# Antibody Fv mutants against bacterial ribosomal protein bS20

The site on bacterial small ribosomal subunit protein bS20 poses a mixed chemical problem. A turn between helices offers mostly backbone and small side chains, with two carboxylates on one side and a nonpolar patch, leading into the C-terminal tail, on the other. A binder has to cover the nonpolar surface while replacing the water it strips from the polar groups.

Target sequence: MPNTSSAKKALKQSQTKASRNRRFSALYKETLKAFQKSLASGATDGLEILAKLYSRIDTLVKKNILHINNGSRKKSRFAKMLKAVSVKS

Starting Fv: VH: QVQLVQSGAEVKKPGSSVKVSCKASGYTFNKNYISWVRQAPGQGLEYLGIINLPLDATNYNEKFKGRVTITADKSTSTAYMELSSLRSEDTAVYYCARGRYILDQLVILFDVWGQGTMVTVSS VL: DVVMTQSPLSLPVTLGQPASISCRSSQSLQDSYGNNYLYWFQQRPGQSPRRLIYKASNRASGVPDRFSGSGSGTDFTLKISRVEAEDVGVYYCMQNYKGPSTFGQGTKLEIK

Nothing here is measured at the bench: every structure and every outcome is a computed prediction. HC and LC mark the binder's heavy and light chains, and numbering is sequential along each chain rather than by an antibody scheme.

In the starting model, HC Tyr33 and CDR-H2 meet target Leu39 to Gly42, HC Tyr101 lies against target Leu82 and Val85, and the LC faces target Thr44, Asp45 and Glu48. This design is the first lead, and each mutant is built on and compared with the current lead.

## Mutant 1: HC p.Ile50Asn, HC p.Asn59Met, LC p.Asn96Met

With these mutations introduced, predicted affinity for the target falls sharply. In the lead, HC Ile50 rests on target Ser41, HC Asn59 on target Ala40 and Ser41, and the backbone of LC Asn96 hydrogen-bonds to target Thr44. The mutant cannot be placed reliably, so its contacts are unknown and no single mutation can be blamed. The starting design stays.

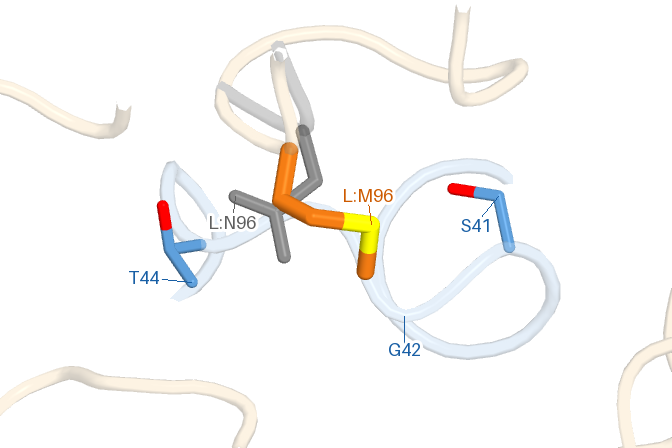
LC p.Asn96Met with target Ser41, Gly42 and Thr44; in close-ups the old side chain is gray, the new one orange and the target's residues blue. Here and below, any dashes link polar atoms that lie close in one sampled model; some don't hold up in repeat predictions, and the text doesn't count them.

## Mutant 2: HC p.Ile108Asn

The computed verdict on HC p.Ile108Asn is a roughly equivalent binder. This CDR-H3 isoleucine has no consistent target contact, whereas asparagine hydrogen-bonds to the backbone of target Gly42. The bond may only repay the cost of desolvating the amide. The mutation is not kept.

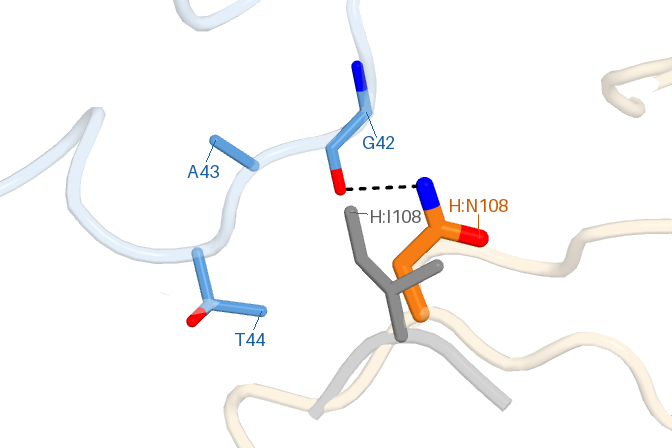
HC p.Ile108Asn with target Gly42, Ala43 and Thr44.

## Mutant 3: HC p.Asn52Ile

Introduced into this binder, HC p.Asn52Ile is a large setback for predicted binding. The CDR-H2 asparagine hydrogen-bonds to the backbone of target Leu39 and touches target Ala40. Isoleucine's side chain cannot make that bond, a plausible cause, although the mutant has no trustworthy pose to inspect. The lead stands.

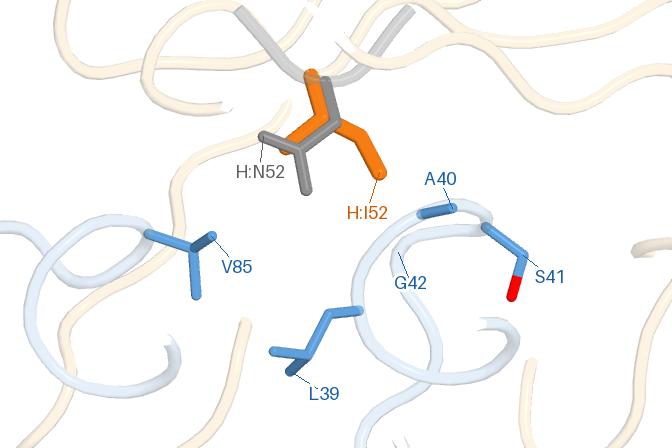
HC p.Asn52Ile, laid onto the earlier design's pose, with target Leu39 to Gly42 and Val85.

## Mutant 4: LC p.Tyr97Arg

In the current lead, LC p.Tyr97Arg produces a gain in modelled binding. The CDR-L3 tyrosine lies against target Asp45 and Glu48 and hydrogen-bonds to the latter. Arginine still touches target Asp45, bonds to the backbone of target Thr44 and forms a salt bridge with target Glu48. That glutamate also loses a hydrogen bond from LC Ser32 and its proximity to the like-charged LC Asp31. Better charge pairing probably explains the gain, and the mutant becomes the lead.

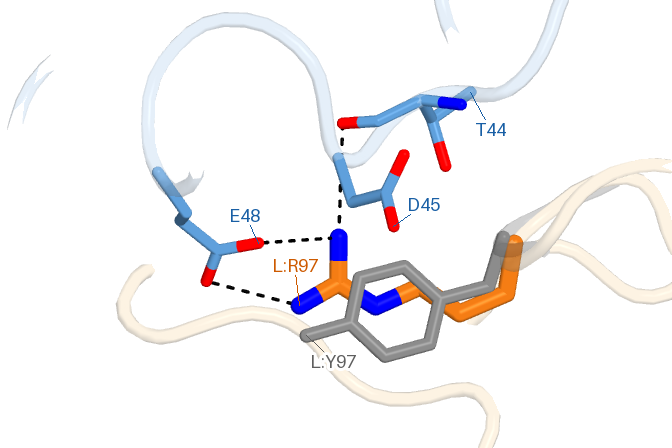
LC p.Tyr97Arg with target Thr44, Asp45 and Glu48.

## Mutant 5: HC p.Leu103Asn, HC p.Leu109Thr, LC p.Gly99Glu

In silico, this trio should lower affinity. HC Asn103 gains a hydrogen bond to target Ser89, and LC Glu99 a salt bridge to target Lys37. However, HC Thr109 loses leucine's faint contact with target Ser41 and Gly42, HC Ala57 leaves target Ala40, and LC Asp31 again approaches target Glu48. The new polar contacts apparently fail to compensate, though individual effects cannot be separated. All three mutations are dropped.

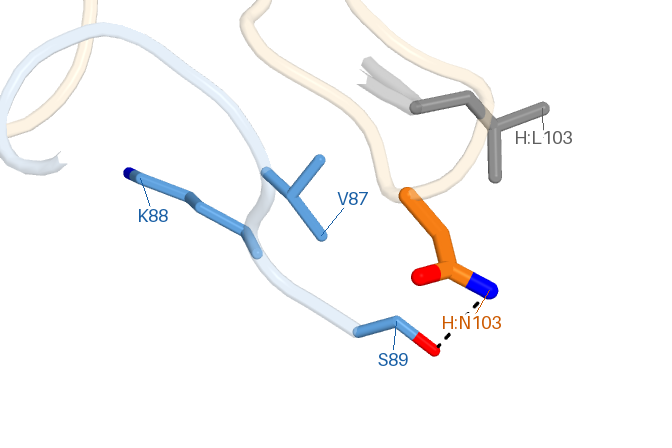
HC p.Leu103Asn with target Val87, Lys88 and Ser89.

## Mutant 6: LC p.Pro100Glu

With LC p.Pro100Glu introduced, predicted affinity holds about steady. The CDR-L3 proline grazes target Lys37, and glutamate only brushes target Lys37 and Ser41, forming no salt bridge. Elsewhere, new hydrogen bonds to target Ser41 and Asp45 may offset the lost bridge between LC Lys98 and target Asp45. Proline stays.

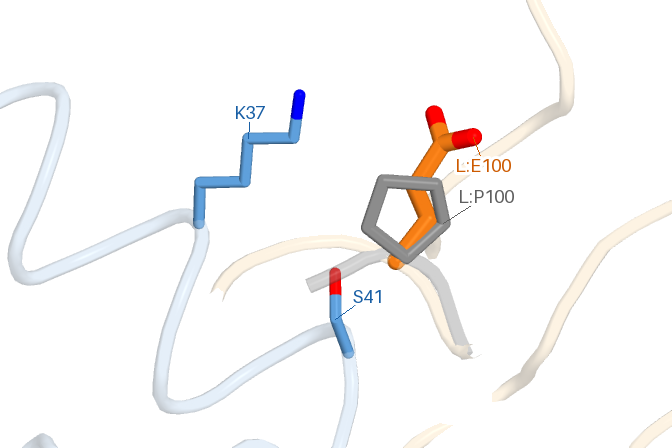
LC p.Pro100Glu with target Lys37 and Ser41.

## Mutant 7: LC p.Tyr37Gln

For LC p.Tyr37Gln, the predicted verdict is an improved binder. Both side chains sit against target Thr44 from CDR-L1, so the local contact does not explain the result. Packing shifts elsewhere: HC Pro54, Ile102 and Ile108 pick up target Ala84, Ser89 and Gly42 respectively, while some other HC contacts with target Ala40 and Gly42 lapse. The slimmer glutamine may let the Fv settle differently. It is carried forward.

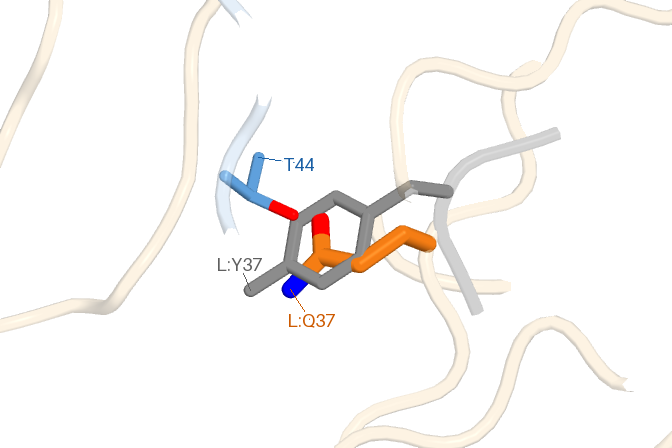
LC p.Tyr37Gln with target Thr44.

## Mutant 8: HC p.Ile108Val, LC p.Gln37Tyr, LC p.Arg97Tyr

Together, these mutations are a setback for computed binding. HC Val108 keeps isoleucine's contact with target Gly42 but not with target Thr44, which LC Tyr37 still touches. LC Tyr97 trades the salt bridge to target Glu48 for hydrogen bonding and packing. Undoing both earlier gains could explain the loss, but the shorter valine may contribute. The lead is unchanged.

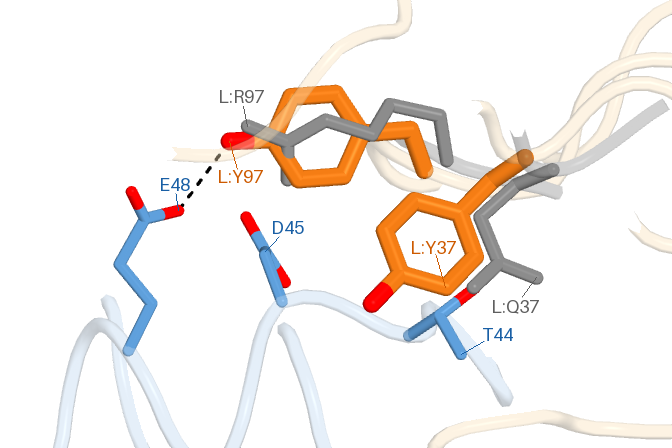
LC p.Arg97Tyr and LC p.Gln37Tyr with target Thr44, Asp45 and Glu48.

## Mutant 9: LC p.Arg97Tyr

Introduced alone, LC p.Arg97Tyr produces little net change in predicted binding. Tyrosine covers target Asp45 and Glu48 and hydrogen-bonds to the glutamate, which seems to match the salt bridge now that LC Gln37 is present. The loss in mutant 8 therefore probably involves its other mutations. The lead keeps arginine.

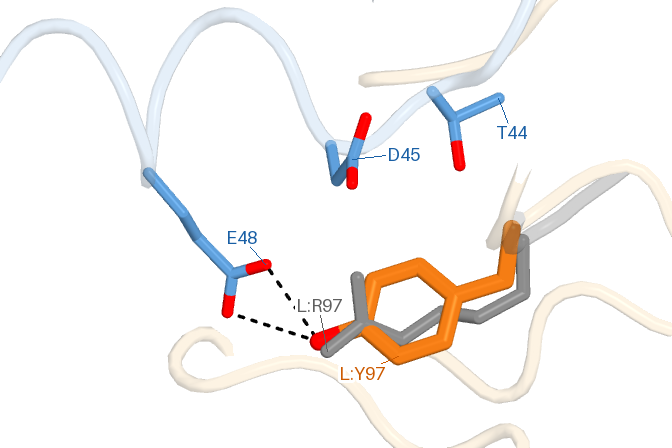
LC p.Arg97Tyr with target Thr44, Asp45 and Glu48.

## Mutant 10: HC p.Asp104Glu, HC p.Leu106Asn, LC p.Arg97Tyr

By computation, this combination should raise affinity. Where HC Leu106 only skims target Leu47, asparagine packs against it and hydrogen-bonds to the backbone of target Thr44. HC Glu104 just reaches target Lys88 and Ser89, LC Tyr97 bonds to target Asp45 and Glu48, and LC Gln37 gains a hydrogen bond to target Thr44. Better polar pairing around that threonine is a reasonable explanation, but neither HC mutation is isolated. All three enter the lead.

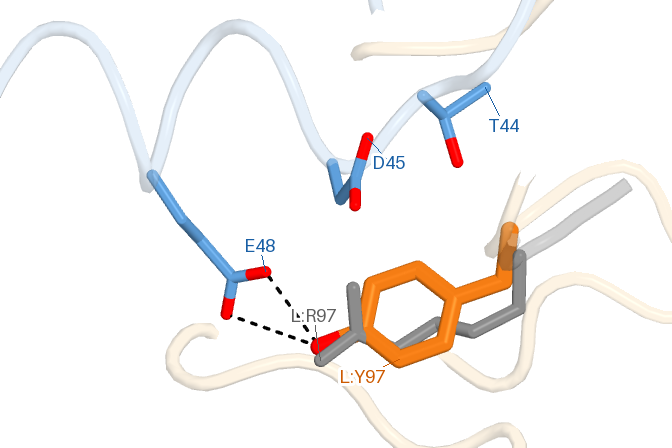
LC p.Arg97Tyr with target Thr44, Asp45 and Glu48.

## Mutant 11: HC p.Lys31Met, HC p.Pro54Leu, LC p.Tyr97Ser

With these three introduced, modelled affinity drops steeply. HC position 31 remains marginal to the target's tail, and HC Leu54 meets target Ala84 and Val85 as proline does. The clearest change is LC Ser97, which loses tyrosine's packing and hydrogen bonds at target Asp45 and Glu48. Serine is probably too short, though the HC mutations may share the blame. None is kept.

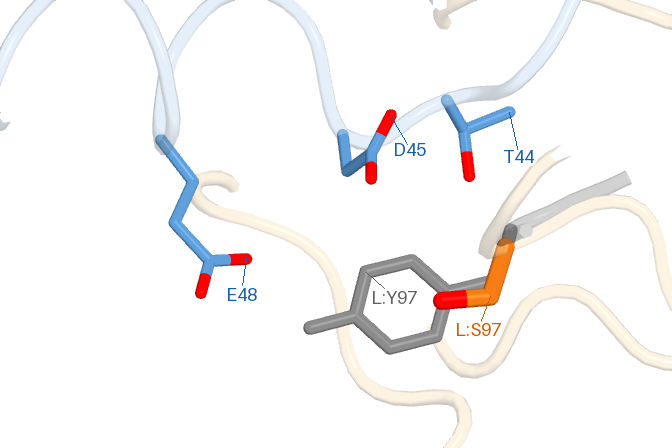
LC p.Tyr97Ser with target Thr44, Asp45 and Glu48.

## Mutant 12: HC p.Asn52Val, HC p.Tyr101Leu, LC p.Tyr33His

The computed verdict on this mutant is a severely impaired binder. HC Val52 touches target Ala40 and Val85, but the backbone of target Leu39 loses its hydrogen bonds from both HC Asn52 and HC Tyr33. HC Leu101 gives up target Leu82, and LC His33 lacks tyrosine's contacts with target Leu47 and Glu48. The resemblance to mutant 3 casts suspicion on HC position 52. The lead stands.

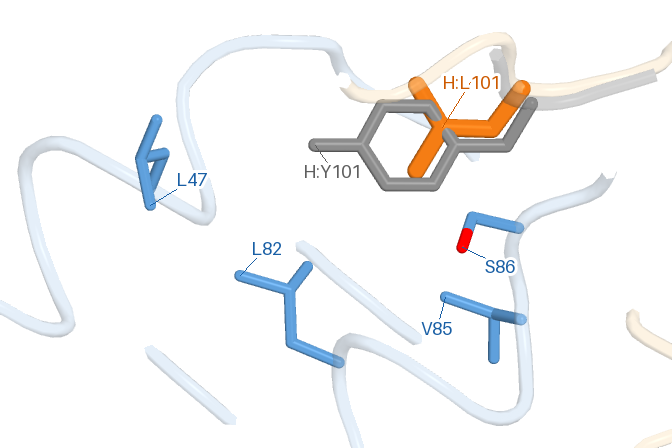
HC p.Tyr101Leu with target Leu47, Leu82, Val85 and Ser86.

## Mutant 13: HC p.Tyr101Leu

On its own, HC p.Tyr101Leu is an essentially neutral change for predicted binding. Leucine loses target Leu82 but preserves the packing against target Val85 and Ser86 and the main-chain hydrogen bond with target Val87. The ring appears dispensable, and its removal alone does not account for mutant 12. Tyrosine remains in the lead.

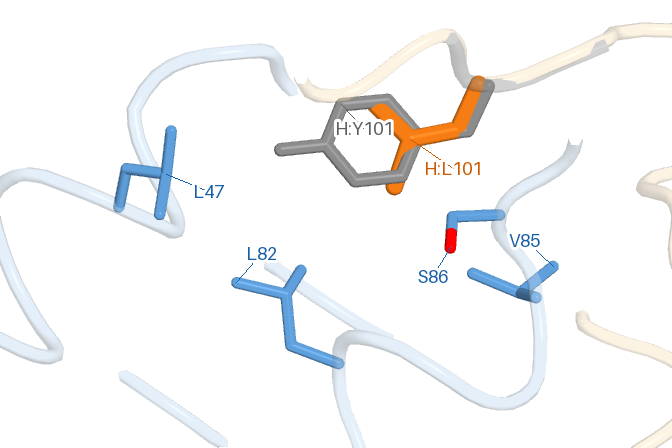
HC p.Tyr101Leu with target Leu47, Leu82, Val85 and Ser86.

## Mutant 14: LC p.Tyr97Arg

Introduced into the current lead, LC p.Tyr97Arg produces no clear change in expected binding. The salt bridge to target Glu48 replaces tyrosine's contacts, while LC Gln37 loses its hydrogen bond to target Thr44. As in mutant 9, the two residues are comparable, so arginine's earlier advantage seems to depend on its surroundings. Tyrosine stays.

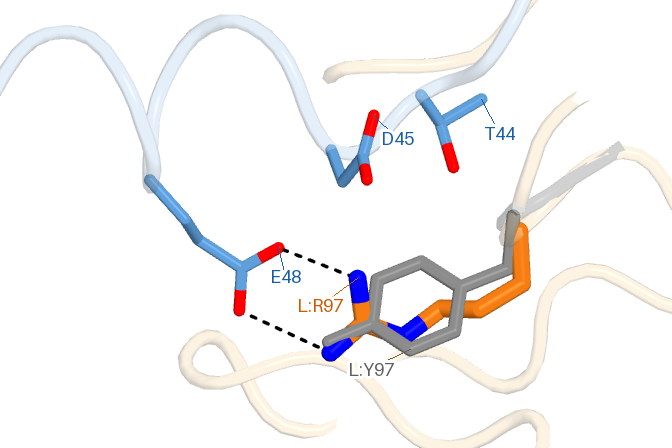
LC p.Tyr97Arg with target Thr44, Asp45 and Glu48.

## Mutant 15: LC p.Asp31Lys

In silico, LC p.Asp31Lys should lower affinity. The mutation removes a negative charge near target Glu48, yet lysine merely lies against that residue without a salt bridge. Contacts from HC Asn52, HC Leu55 and LC Lys98 to target Val85, Met81 and Asp45, respectively, disappear as others form. Aspartate may help position CDR-L1, but the contacts give no clear cause. The lead retains it.

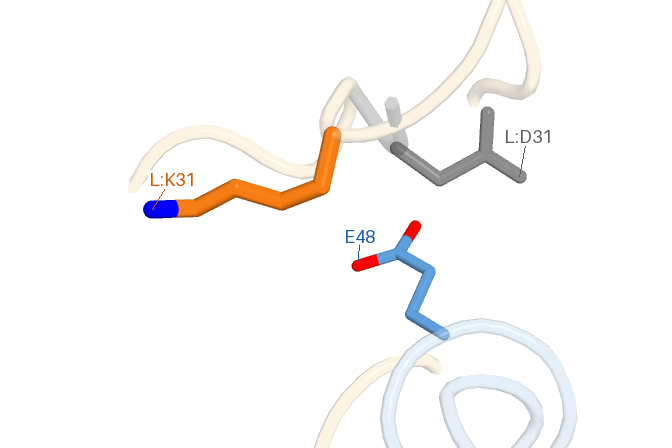
LC p.Asp31Lys with target Glu48.

## Mutant 16: HC p.Glu104Asp, LC p.Tyr97Arg, LC p.Ser101Leu

With this set introduced, computed affinity stays about level. HC Asp104 hydrogen-bonds to target Ser89, LC Arg97 pairs with target Glu48, and LC Leu101 reaches target Gly42. Meanwhile HC Leu103 leaves target Leu82, and LC Gln37 loses its bond to target Thr44. Gains and losses may cancel, and glutamate at HC position 104 seems unnecessary in this combination. The lead is unchanged.

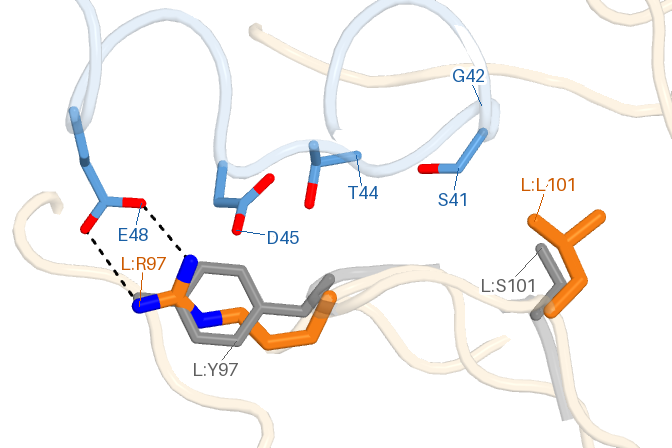
LC p.Tyr97Arg and LC p.Ser101Leu with target Ser41, Gly42, Thr44, Asp45 and Glu48.

## Mutant 17: LC p.Tyr33Gly

For LC p.Tyr33Gly, the modelled verdict is a roughly equivalent binder. Glycine abandons the ring's contacts with target Leu47 and Glu48, and LC Ser32 loses a hydrogen bond to that glutamate. These contacts apparently contribute little overall, which again points toward HC position 52 in mutant 12. The mutation is not adopted.

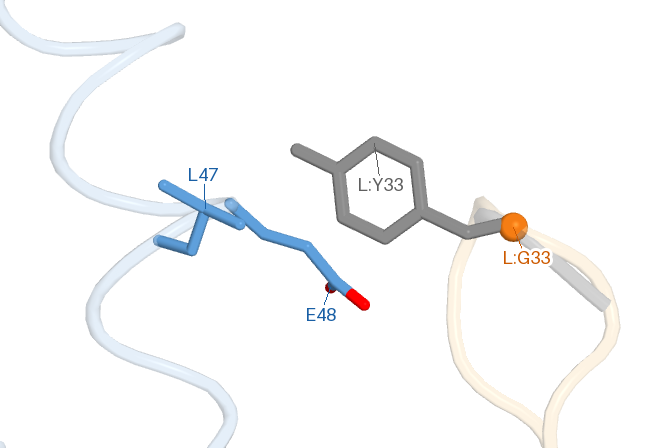
LC p.Tyr33Gly with target Leu47 and Glu48.

## Mutant 18: HC p.Ile108His

Introduced into this binder, HC p.Ile108His is a predicted setback for binding. Isoleucine now spans target Gly42, Ala43 and Thr44, whereas histidine makes no lasting contact. HC Leu103 and Asn106 also lose target Leu82 and Leu47, respectively. Since asparagine is tolerated in mutant 2, albeit in another background, the ring's shape is a likelier problem than polarity alone. Isoleucine stays.

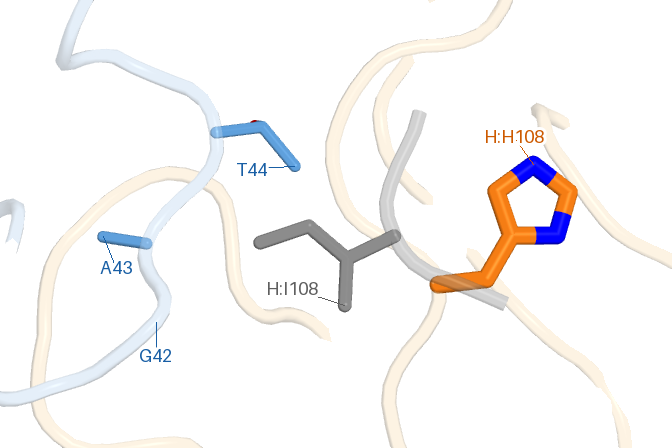
HC p.Ile108His with target Gly42, Ala43 and Thr44.

## The resulting design

The best design overall is mutant 10, predicted to bind far better than the start and modelled with a confident interface. It differs from the start by HC p.Asp104Glu, HC p.Leu106Asn and LC p.Tyr37Gln, with LC position 97 back at tyrosine.

Final Fv: VH: QVQLVQSGAEVKKPGSSVKVSCKASGYTFNKNYISWVRQAPGQGLEYLGIINLPLDATNYNEKFKGRVTITADKSTSTAYMELSSLRSEDTAVYYCARGRYILEQNVILFDVWGQGTMVTVSS VL: DVVMTQSPLSLPVTLGQPASISCRSSQSLQDSYGNNQLYWFQQRPGQSPRRLIYKASNRASGVPDRFSGSGSGTDFTLKISRVEAEDVGVYYCMQNYKGPSTFGQGTKLEIK

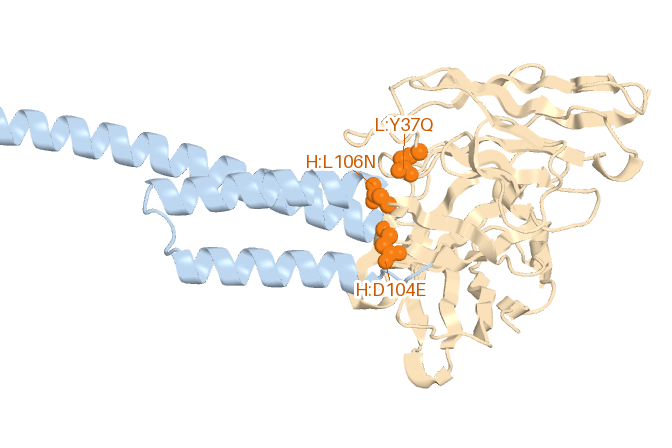
The whole final complex, with the target pale blue, the binder pale orange and side chains that differ from the start as orange spheres.

## What this target wants from a binder

At the target's turn, the predictions favor well-placed hydrogen-bonding side chains. HC Asn52 and HC Tyr33 engage the backbone of target Leu39, while LC Gln37 and HC Asn106 engage target Thr44. HC Asn52 and LC Gln37 are supported by single mutations, and HC Asn106 only in combination. HC Ile108 supplies a nonpolar cover for the same turn.

At target Asp45 and Glu48, the models favor a long hydrogen-bond donor at LC position 97, either tyrosine or arginine, with LC Lys98 alongside. The patch from target Met81 to Val85 is met by the largely nonpolar HC Pro54, Leu55, Tyr101 and Leu103, and leucine serves about as well as tyrosine at HC position 101.

The predictions argue against a branched hydrocarbon at HC position 52, histidine at HC position 108, lysine at LC position 31 and, less certainly, serine at LC position 97. An added hydrogen bond or opposite charge does not reliably improve predicted binding, so each is best judged together with the contacts it displaces.